# Shaping a minibinder against RsfS

Ribosomal silencing factor RsfS is a bacterial protein that keeps the large and small ribosomal subunits from joining. The target here came from Anaplasmataceae, and the site spanned a loop, several strands and a helical stretch near the end of the chain.

Target sequence: MNLSKSKKPFSSPEELKELIVFILDKHKANNIVTINISNKSNLAEHLIIASGESSYHVKSLAERIRKEIKPHKKLSIEGLKDGNWVVINCYNILIHIFRPEVREYYQLENLWNSQVHEENEKL

Starting minibinder, 91 residues long: SLYDEYRERDKELQERDADLFEQYAAALENGASPEEVAAIRAEIQATQNEIQAVIEEMKAKGLKPDFKFGGGLQRRFLNAYIRIRRAPPNQ

Here is the predicted structure of the unmutated complex.
């Protein structure tokens, strides 16, 4: 008799994206932006961009996402040691958590176009 | 078909975008000047604008831009992002 593991707390990239946004908002990330890039880029289906107020806060946000997601989905994290720019990849979602000055330099959301930035600011 | 023409144009632009992100990563890794980095970013933005224009033109003609991409391009782009993150920002 096999244990049933056919259903996770999220079953689609959209549900996972919503969970990640909730975690970021709950832990006081700033300027959370989501971009559906499935029709614009082969990078991922969703891009999530947020700021932490300090390197410690950036690391903490990343760790909270890892804690909540790791039991259910494999993820990778880069940049955690420095906390200036953390990249998390999970289930066709790419999450970027920045210090504000690093975010301002790269203006990552503008690389796909400025139109998306305006439409997604409210998340 | 017209849909197939748009799909092929979009694929070409996505491949160019991946190439440019790889160039951006390499420029940062090699300590390229701010001017060189800015030029590559401008090409990325122009390519992204072309992609958006394809999508908008499809919508205007009543076509759905619902094509799926292979994992190879996705992997190239993700790897380029990781390389960009690892390089120090060039101001």
């Amino acid at each position: 008799m096999n244990l049933s593991k056919s259903k996770k707390p999220f079953s689609s990239p959209e549900e996972l994206k919503e969970l990640i946004v909730f975690i970021l908002d709950k832990h006081k990330a700033n300027n959370i932006v989501t971009i559906n890039i499935s029709n614009k880029s082969n990078l991922a289906e969703h891009l999530i961009i947020a700021s932490g107020e300090s390197s410690y806060h950036v690391k903490s946000l990343a760790e909270r996402i890892r804690k909540e997601i790791k039991p259910h989905k494999k993820l990778s994290i880069e940049g955690l040691k420095d906390g200036n720019w953390v990249v998390i990849n999970c289930y066709n979602i790419l999450i970027h958590i920045f210090r504000p000055e690093v975010r301002e330099y790269y203006q990552l959301e503008n690389l796909w176009n400025s139109q998306v930035h305006e439409e997604n600011e409210k998340l | 078909s017209l849909y197939d023409e748009y799909r092929e144009r979009d694929k070409e632009l996505q491949e160019r975008d991946a190439d440019l992100f790889e160039q951006y990563a390499a420029a940062l890794e090699n300590g390229a000047s701010p001017e060189e980095v800015a030029a590559i970013r401008a090409e990325i933005q122009a390519t992204q604008n072309e992609i958006q224009a394809v999508i908008e033109e499809m919508k205007a003609k009543g076509l759905k831009p619902d094509f799926k991409f292979g994992g190879g391009l996705q992997r190239r782009f993700l790897n380029a992002y990781i390389r960009i993150r690892r390089a120090p920002p060039n101001q």

Every structure and effect reported here came from a computed prediction of the interface, not a measurement. Each design was made from the best one so far, called the template.

## The binder's loop and first two helices

Carrying Phe67→Gln, the binder was predicted to be weaker than the starting template. Phe67 sat in the loop before the binder's third helix and had no lasting contact with RsfS, and the variant could not be placed reliably on the target. The contacts did not explain the loss, and phenylalanine stayed.

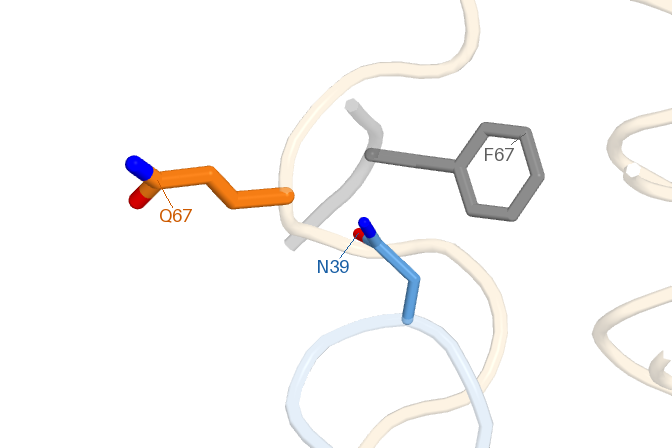
Phe67→Gln near target Asn39, with the old side chain in gray, the new one in orange and the target in blue. Dashes in these pictures mark polar contacts in a single prediction; only those that persist from model to model count as bonds in the text.

The Gln14→Asn/Arg41→Gln variant showed essentially unchanged binding in the prediction. In the template, Gln14 on the first helix hydrogen-bonded to the backbone of target Lys40 and Asn42 and rested against Ser41. Arg41, on the second helix, bonded to the backbone of target Tyr106. Both replacements were shorter but still polar. With the variant's placement uncertain, it was unclear whether those bonds survived, and neither change was kept.

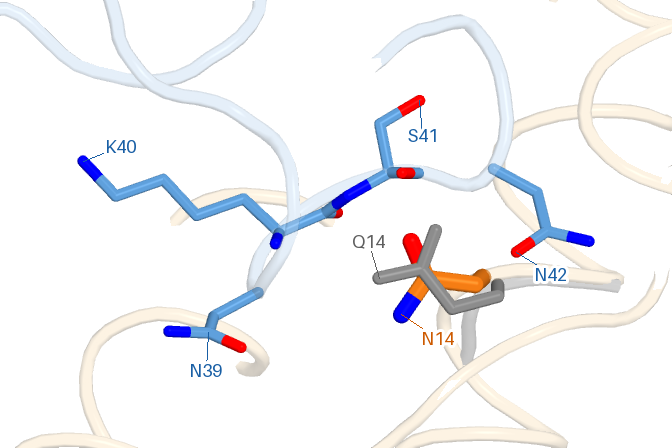
Gln14→Asn beside target Asn39, Lys40, Ser41 and Asn42.

Gln14→Val likely made the binder looser than the template, as modelled. No dependable arrangement of the complex emerged, but valine's side chain cannot form hydrogen bonds, so losing glutamine's links to the target loop was a plausible cause. Gln14 remained.

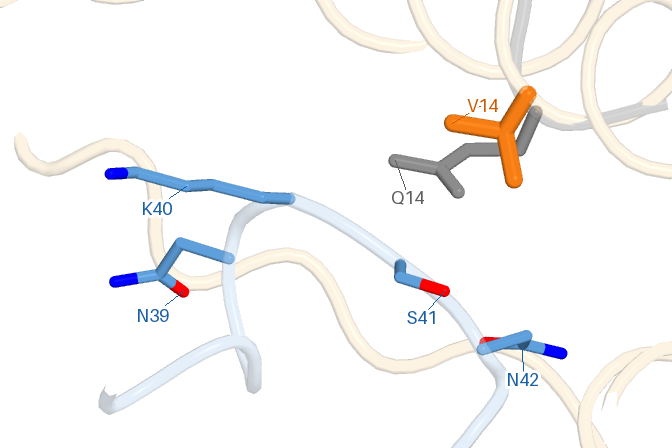
Gln14→Val with the target loop from Asn39 to Asn42.

## The third helix across the strands and loop

With Leu73→Ala/Arg85→Ala, predicted binding was about the same as the template's. On the binder's third helix, neither leucine nor alanine at 73 engaged the target consistently. Arg85 had lain against target Glu78, Gly79 and Trp85, whereas alanine reached only Trp85. Hydrogen bonds from binder Arg41 to target Tyr106 and from binder Asn90 to target Tyr105 also disappeared. These contacts seemed dispensable in this setting, but the pair brought no gain and was set aside.

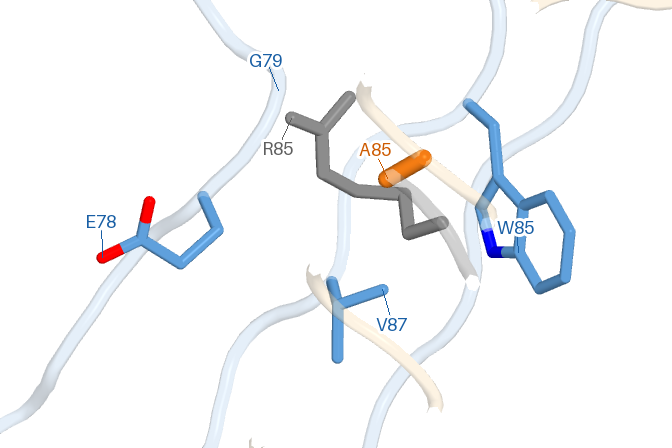
Arg85→Ala facing target Glu78, Gly79, Trp85 and Val87.

The Gln74→Met/Phe77→Ile variant showed reduced computed binding and was dropped. Both original residues, on the third helix, touched target Leu43, and Gln74 also hydrogen-bonded to its backbone. Losing either the amide or the broad aromatic ring could have hurt, though the new complex was too uncertain to show what happened.

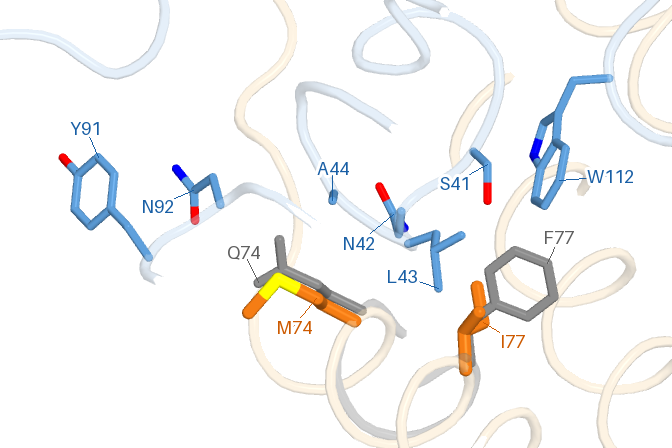
Gln74→Met/Phe77→Ile around target Asn42, Leu43, Asn92 and Trp112.

## Around the target's helical stretch

Arg41→Val made for a tighter binder in the prediction and became part of the template. Arginine's hydrogen bond to the backbone of target Tyr106 gave way to valine packing against target Leu111, and binder Tyr24 settled onto that leucine too. A compact nonpolar side chain probably suited this spot because it helped cover a hydrophobic surface, while a long, flexible arginine had to give up freedom and some surrounding water to make its bond.

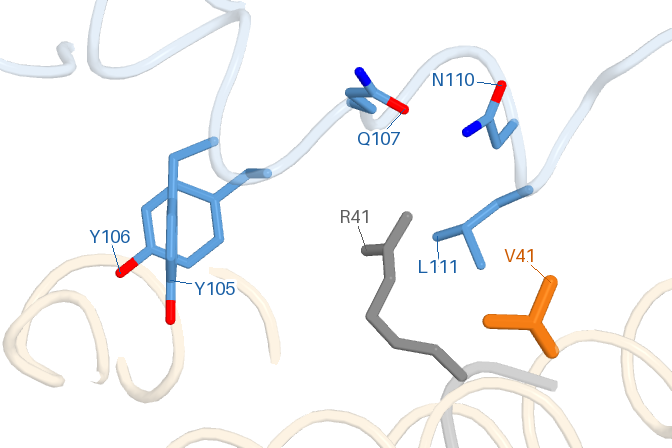
Arg41→Val near target Tyr106, Asn110 and Leu111.

Carrying Gln45→Asn/Ile51→Glu, the binder was expected to be far weaker than the new template. On the second helix, Gln45 had bonded to the backbone of target Asn110, and Ile51 had leaned on target Lys40. Asparagine may have been too short, and glutamate, despite its complementary charge, may have been a poor partner for lysine's hydrocarbon stem. Without a trustworthy structure, both ideas stayed tentative. The pair was discarded.

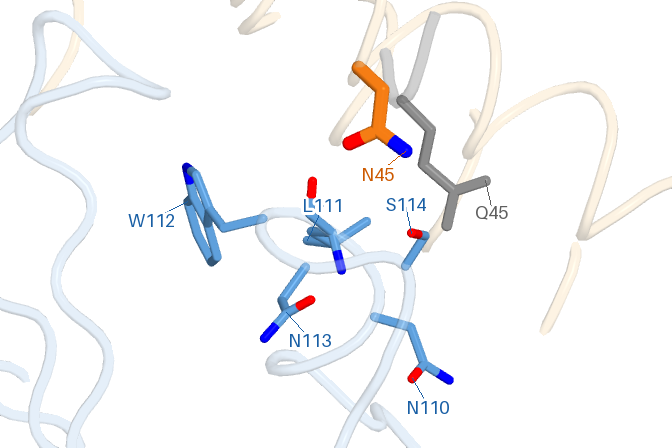
Gln45→Asn alongside target Asn110, Leu111 and Trp112.

The Gln48→Phe/Gln74→Leu variant showed sharply reduced predicted binding and was also discarded. Gln48, on the second helix, had rested on target Trp112, while Gln74 touched target Leu43 and, in this template, hydrogen-bonded to target Asn89. The variant had no well-defined position on RsfS. Both changes removed amides, suggesting that a hydrophobic neighbor was not reason enough to make a side chain hydrophobic.

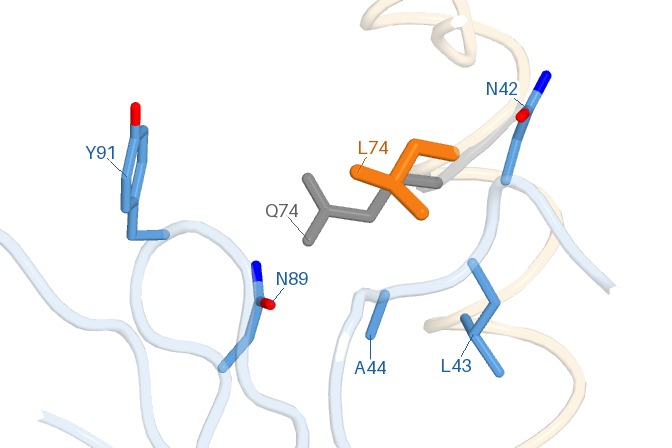
Gln74→Leu among target Asn42, Leu43 and Asn89.

Tyr24→Leu/Arg85→Thr likely left the binder much looser, according to the prediction, so the template stood. Tyr24 on the first helix had covered target Leu111, and Arg85 had met target Gly79 and Trp85. Leucine has less reach than tyrosine, and threonine, branched close to the backbone, suits a helix less well than arginine or the alanine tolerated earlier. Either could have mattered, but the variant's contacts could not be read with confidence.

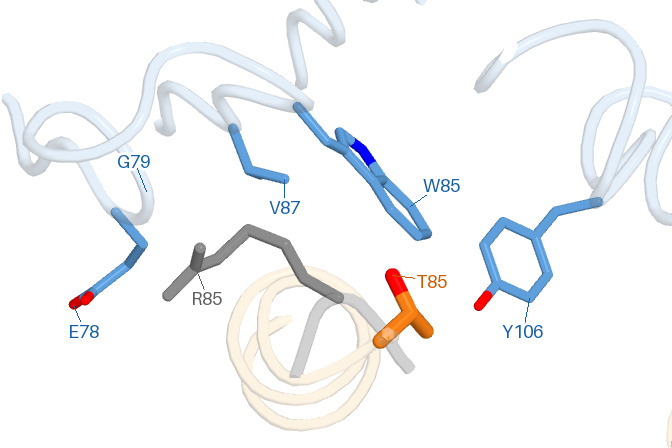
Arg85→Thr opposite target Gly79, Trp85 and Val87.

With Phe21→Ile alone, the binder was modelled as weaker than the template. The ring on the first helix had packed against target Leu111, whereas isoleucine contacted target Trp112 instead. Both side chains are hydrophobic, so shape and coverage of Leu111 probably made the difference. Phe21 was retained.

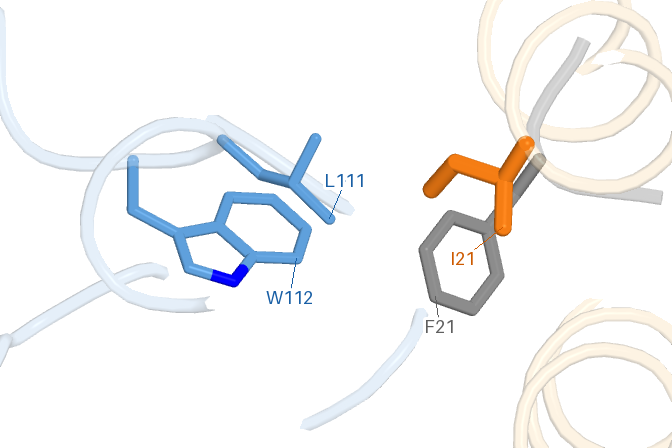
Phe21→Ile next to target Leu111 and Trp112.

## Beside the target's tryptophans

The Lys68→Arg/Tyr81→Ile variant showed improved predicted binding and became the template. In the binder's loop, Lys68 had only grazed target Asn42, and arginine brushed Asn42, Glu45 and Asn92 just as lightly. On the third helix, Ile81 kept tyrosine's contacts with target Leu43, Trp85 and His96 but gave up Leu94 and Leu108. Meanwhile, binder Phe21 gained contact with target Trp112. A smaller side chain at 81 may have let the surfaces fit better, although the two changes were never separated.

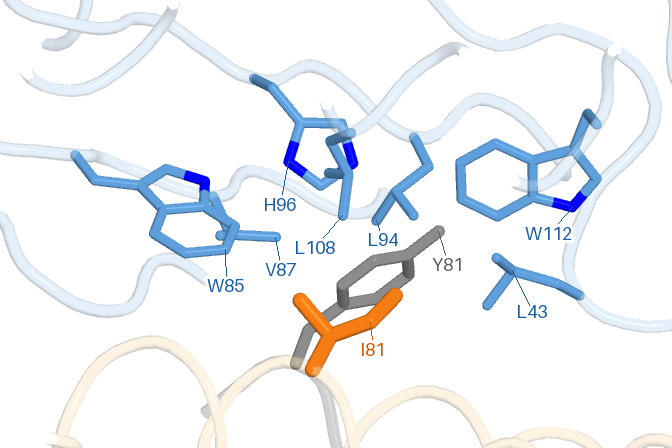
Tyr81→Ile amid target Leu43, Trp85, Leu94, His96 and Leu108.

Gln48→Asn tightened computed binding further and was carried forward. The shorter amide still lay against target Trp112 and added a hydrogen bond to the backbone of Leu111. Across the interface, binder Gln14, Arg68 and Gly70 gained hydrogen bonds to target Lys40, Ser38 and Asn42, respectively. Some contacts lapsed, including binder Tyr24 with target Leu111 and the bond from binder Ile84 to target Tyr106. Trimming a carbon apparently put the same polar group in a more useful place.

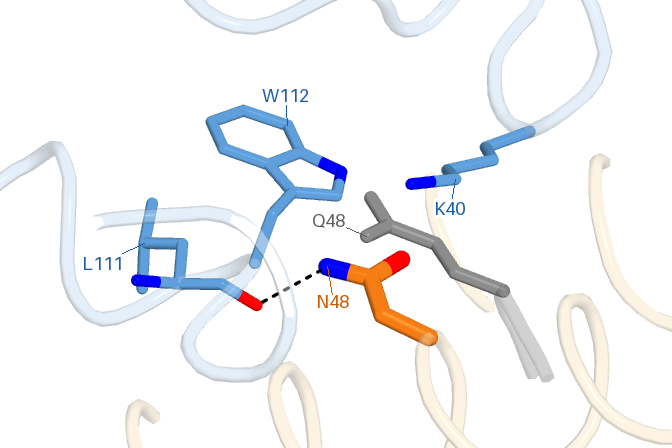
Gln48→Asn with target Lys40, Leu111 and Trp112.

Carrying Gln74→Tyr/Ile84→Asn, the binder was predicted to be much weaker, and the pair was rejected. Gln74 had hydrogen-bonded to target Asn92 and the Leu43 backbone, whereas the bulkier tyrosine lay against Asn89 and Leu94. Further along the third helix, Ile84 had nestled against target Trp85 and Tyr106, but asparagine only skimmed Tyr106. The whole binder shifted, and its Gln14 and Ile55 lost some contacts with the target loop. Disturbing a polar anchor and a hydrophobic contact together probably outweighed the new contacts made by binder Tyr24.

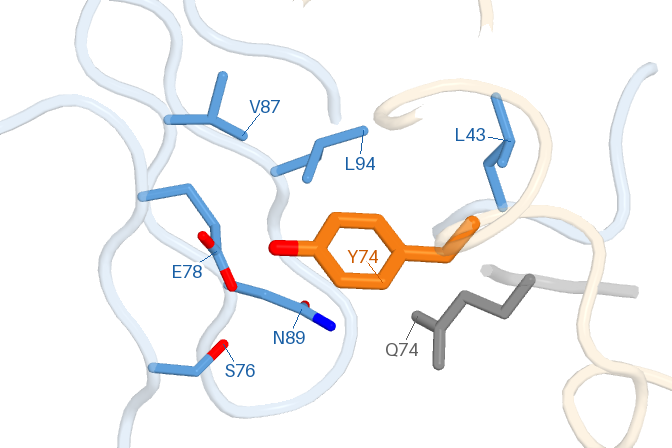
Gln74→Tyr near target Leu43, Asn89 and Leu94.

## From the target loop to the strands

The Asp17→Gln/Phe77→Leu variant showed stronger modelled binding and took over as template. Asp17 on the first helix had made no regular contact, while the longer, neutral glutamine hydrogen-bonded to target Ser41 and the Lys40 backbone. Leu77 preserved phenylalanine's packing against target Asn42 and Leu43. Binder Tyr24 and Val41 regained target Leu111, although binder Gln14, Arg68 and Phe69 lost hydrogen bonds to the target loop. Glutamine's reach was an appealing explanation, but the smaller leucine may have contributed too.

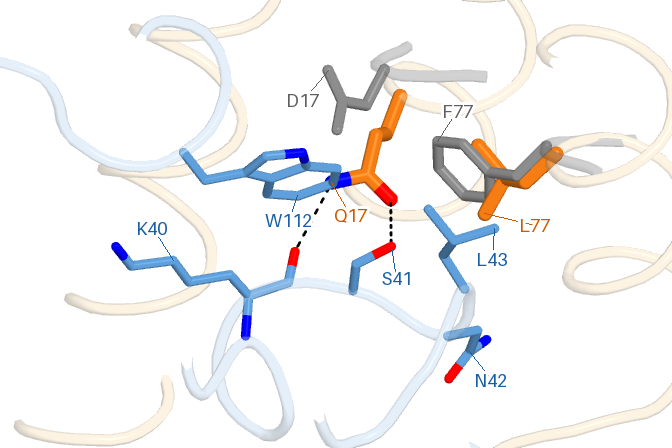
Asp17→Gln/Phe77→Leu along target Lys40, Ser41, Asn42 and Leu43.

Gln14→Tyr/Asn48→Gln loosened binding in the prediction and was not adopted. Tyr14 lay against target Ser41 and Asn42 but lacked glutamine's bond to the Asn42 backbone. Gln48 kept both the bond to target Leu111 and the contact with Trp112, and also touched Lys40. However, binder Ile44 and Gln45 lost their packing against target Leu111, as did binder Gln52 against target Lys40. Asparagine's earlier advantage may therefore have come from how it seated the second helix, beyond the hydrogen bond itself.

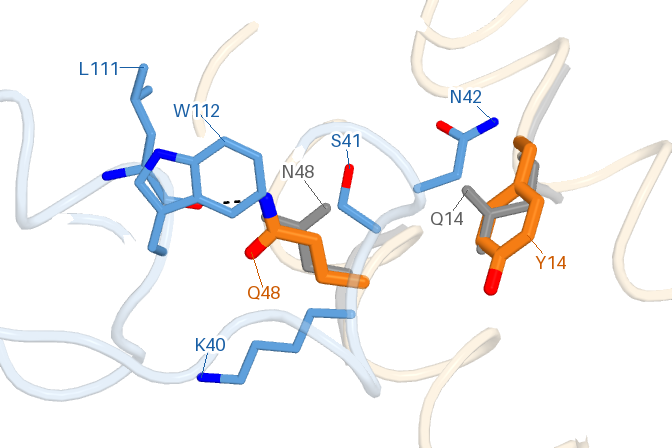
Gln14→Tyr/Asn48→Gln with target Lys40, Ser41, Asn42, Leu111 and Trp112.

With Arg85→His, the binder was computed to be weaker than the template, so arginine stayed. By now Arg85 formed a salt bridge with target Asp82. Histidine preserved the packing and backbone hydrogen bond at target Trp85 and added contact with Val87, but the salt bridge vanished, and binder Leu78 slipped away from target Asn89. A shorter, mostly neutral side chain probably could not replace that charge pair. Alanine had been tolerated here, alongside another change, in a template that lacked the bridge.

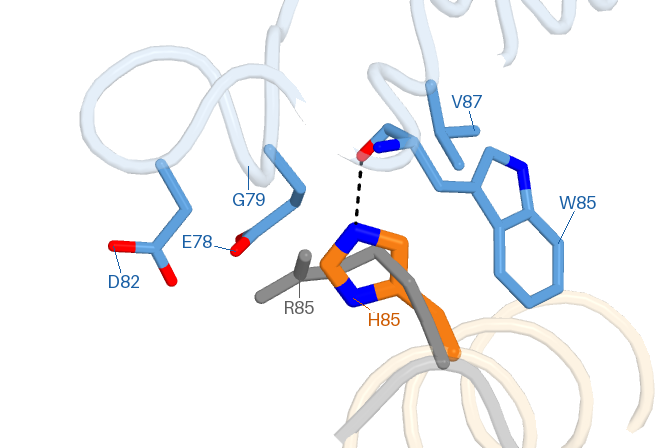
Arg85→His beside target Asp82, Trp85 and Val87.

## The whole interface

The best design combined Asp17→Gln/Arg41→Val/Gln48→Asn/Lys68→Arg/Phe77→Leu/Tyr81→Ile. It was predicted to bind far better than the starting minibinder, with a confidently modelled interface.

Final sequence: SLYDEYRERDKELQERQADLFEQYAAALENGASPEEVAAIVAEIQATNNEIQAVIEEMKAKGLKPDFRFGGGLQRRLLNAIIRIRRAPPNQ

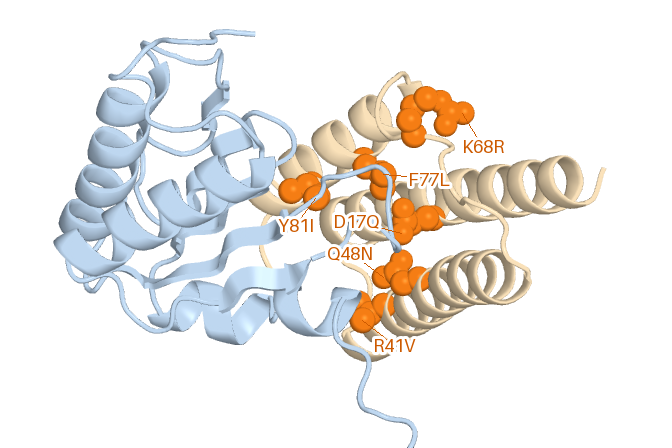
The final complex, with RsfS in pale blue, the binder in pale orange and side chains that differ from the start as orange spheres.

Around target Leu111 and Trp112, the predictions favored a nonpolar cover edged with amides. Binder Phe21, Tyr24, Val41 and Ile44 supplied the cover, while Gln45 and Asn48 bonded to the target backbone. Single changes gave the clearest support to an aromatic ring at 21, a compact hydrophobic side chain at 41 and the shorter amide at 48.

Along the target loop from Lys40 to Leu43, they favored hydrogen-bonding side chains, with glutamines at binder positions 14, 17 and 74. On the third helix, aliphatic Leu77 and Ile81 met target Leu43, Ile84 met target Trp85 and Tyr106, and a long, positive Arg85 reached target Asp82. Much of this evidence came from paired changes, so individual contributions were less certain.

The predictions argued against giving up the binder's rings at 21 or 67, or placing valine at 14 or histidine at 85. Every pair that replaced Gln74 with a hydrophobic or aromatic residue also fared worse, as did those that made Ile51 or Ile84 charged or polar. Overall, they favored amides facing the backbone of RsfS and nonpolar side chains sized to fit its hydrophobic patches.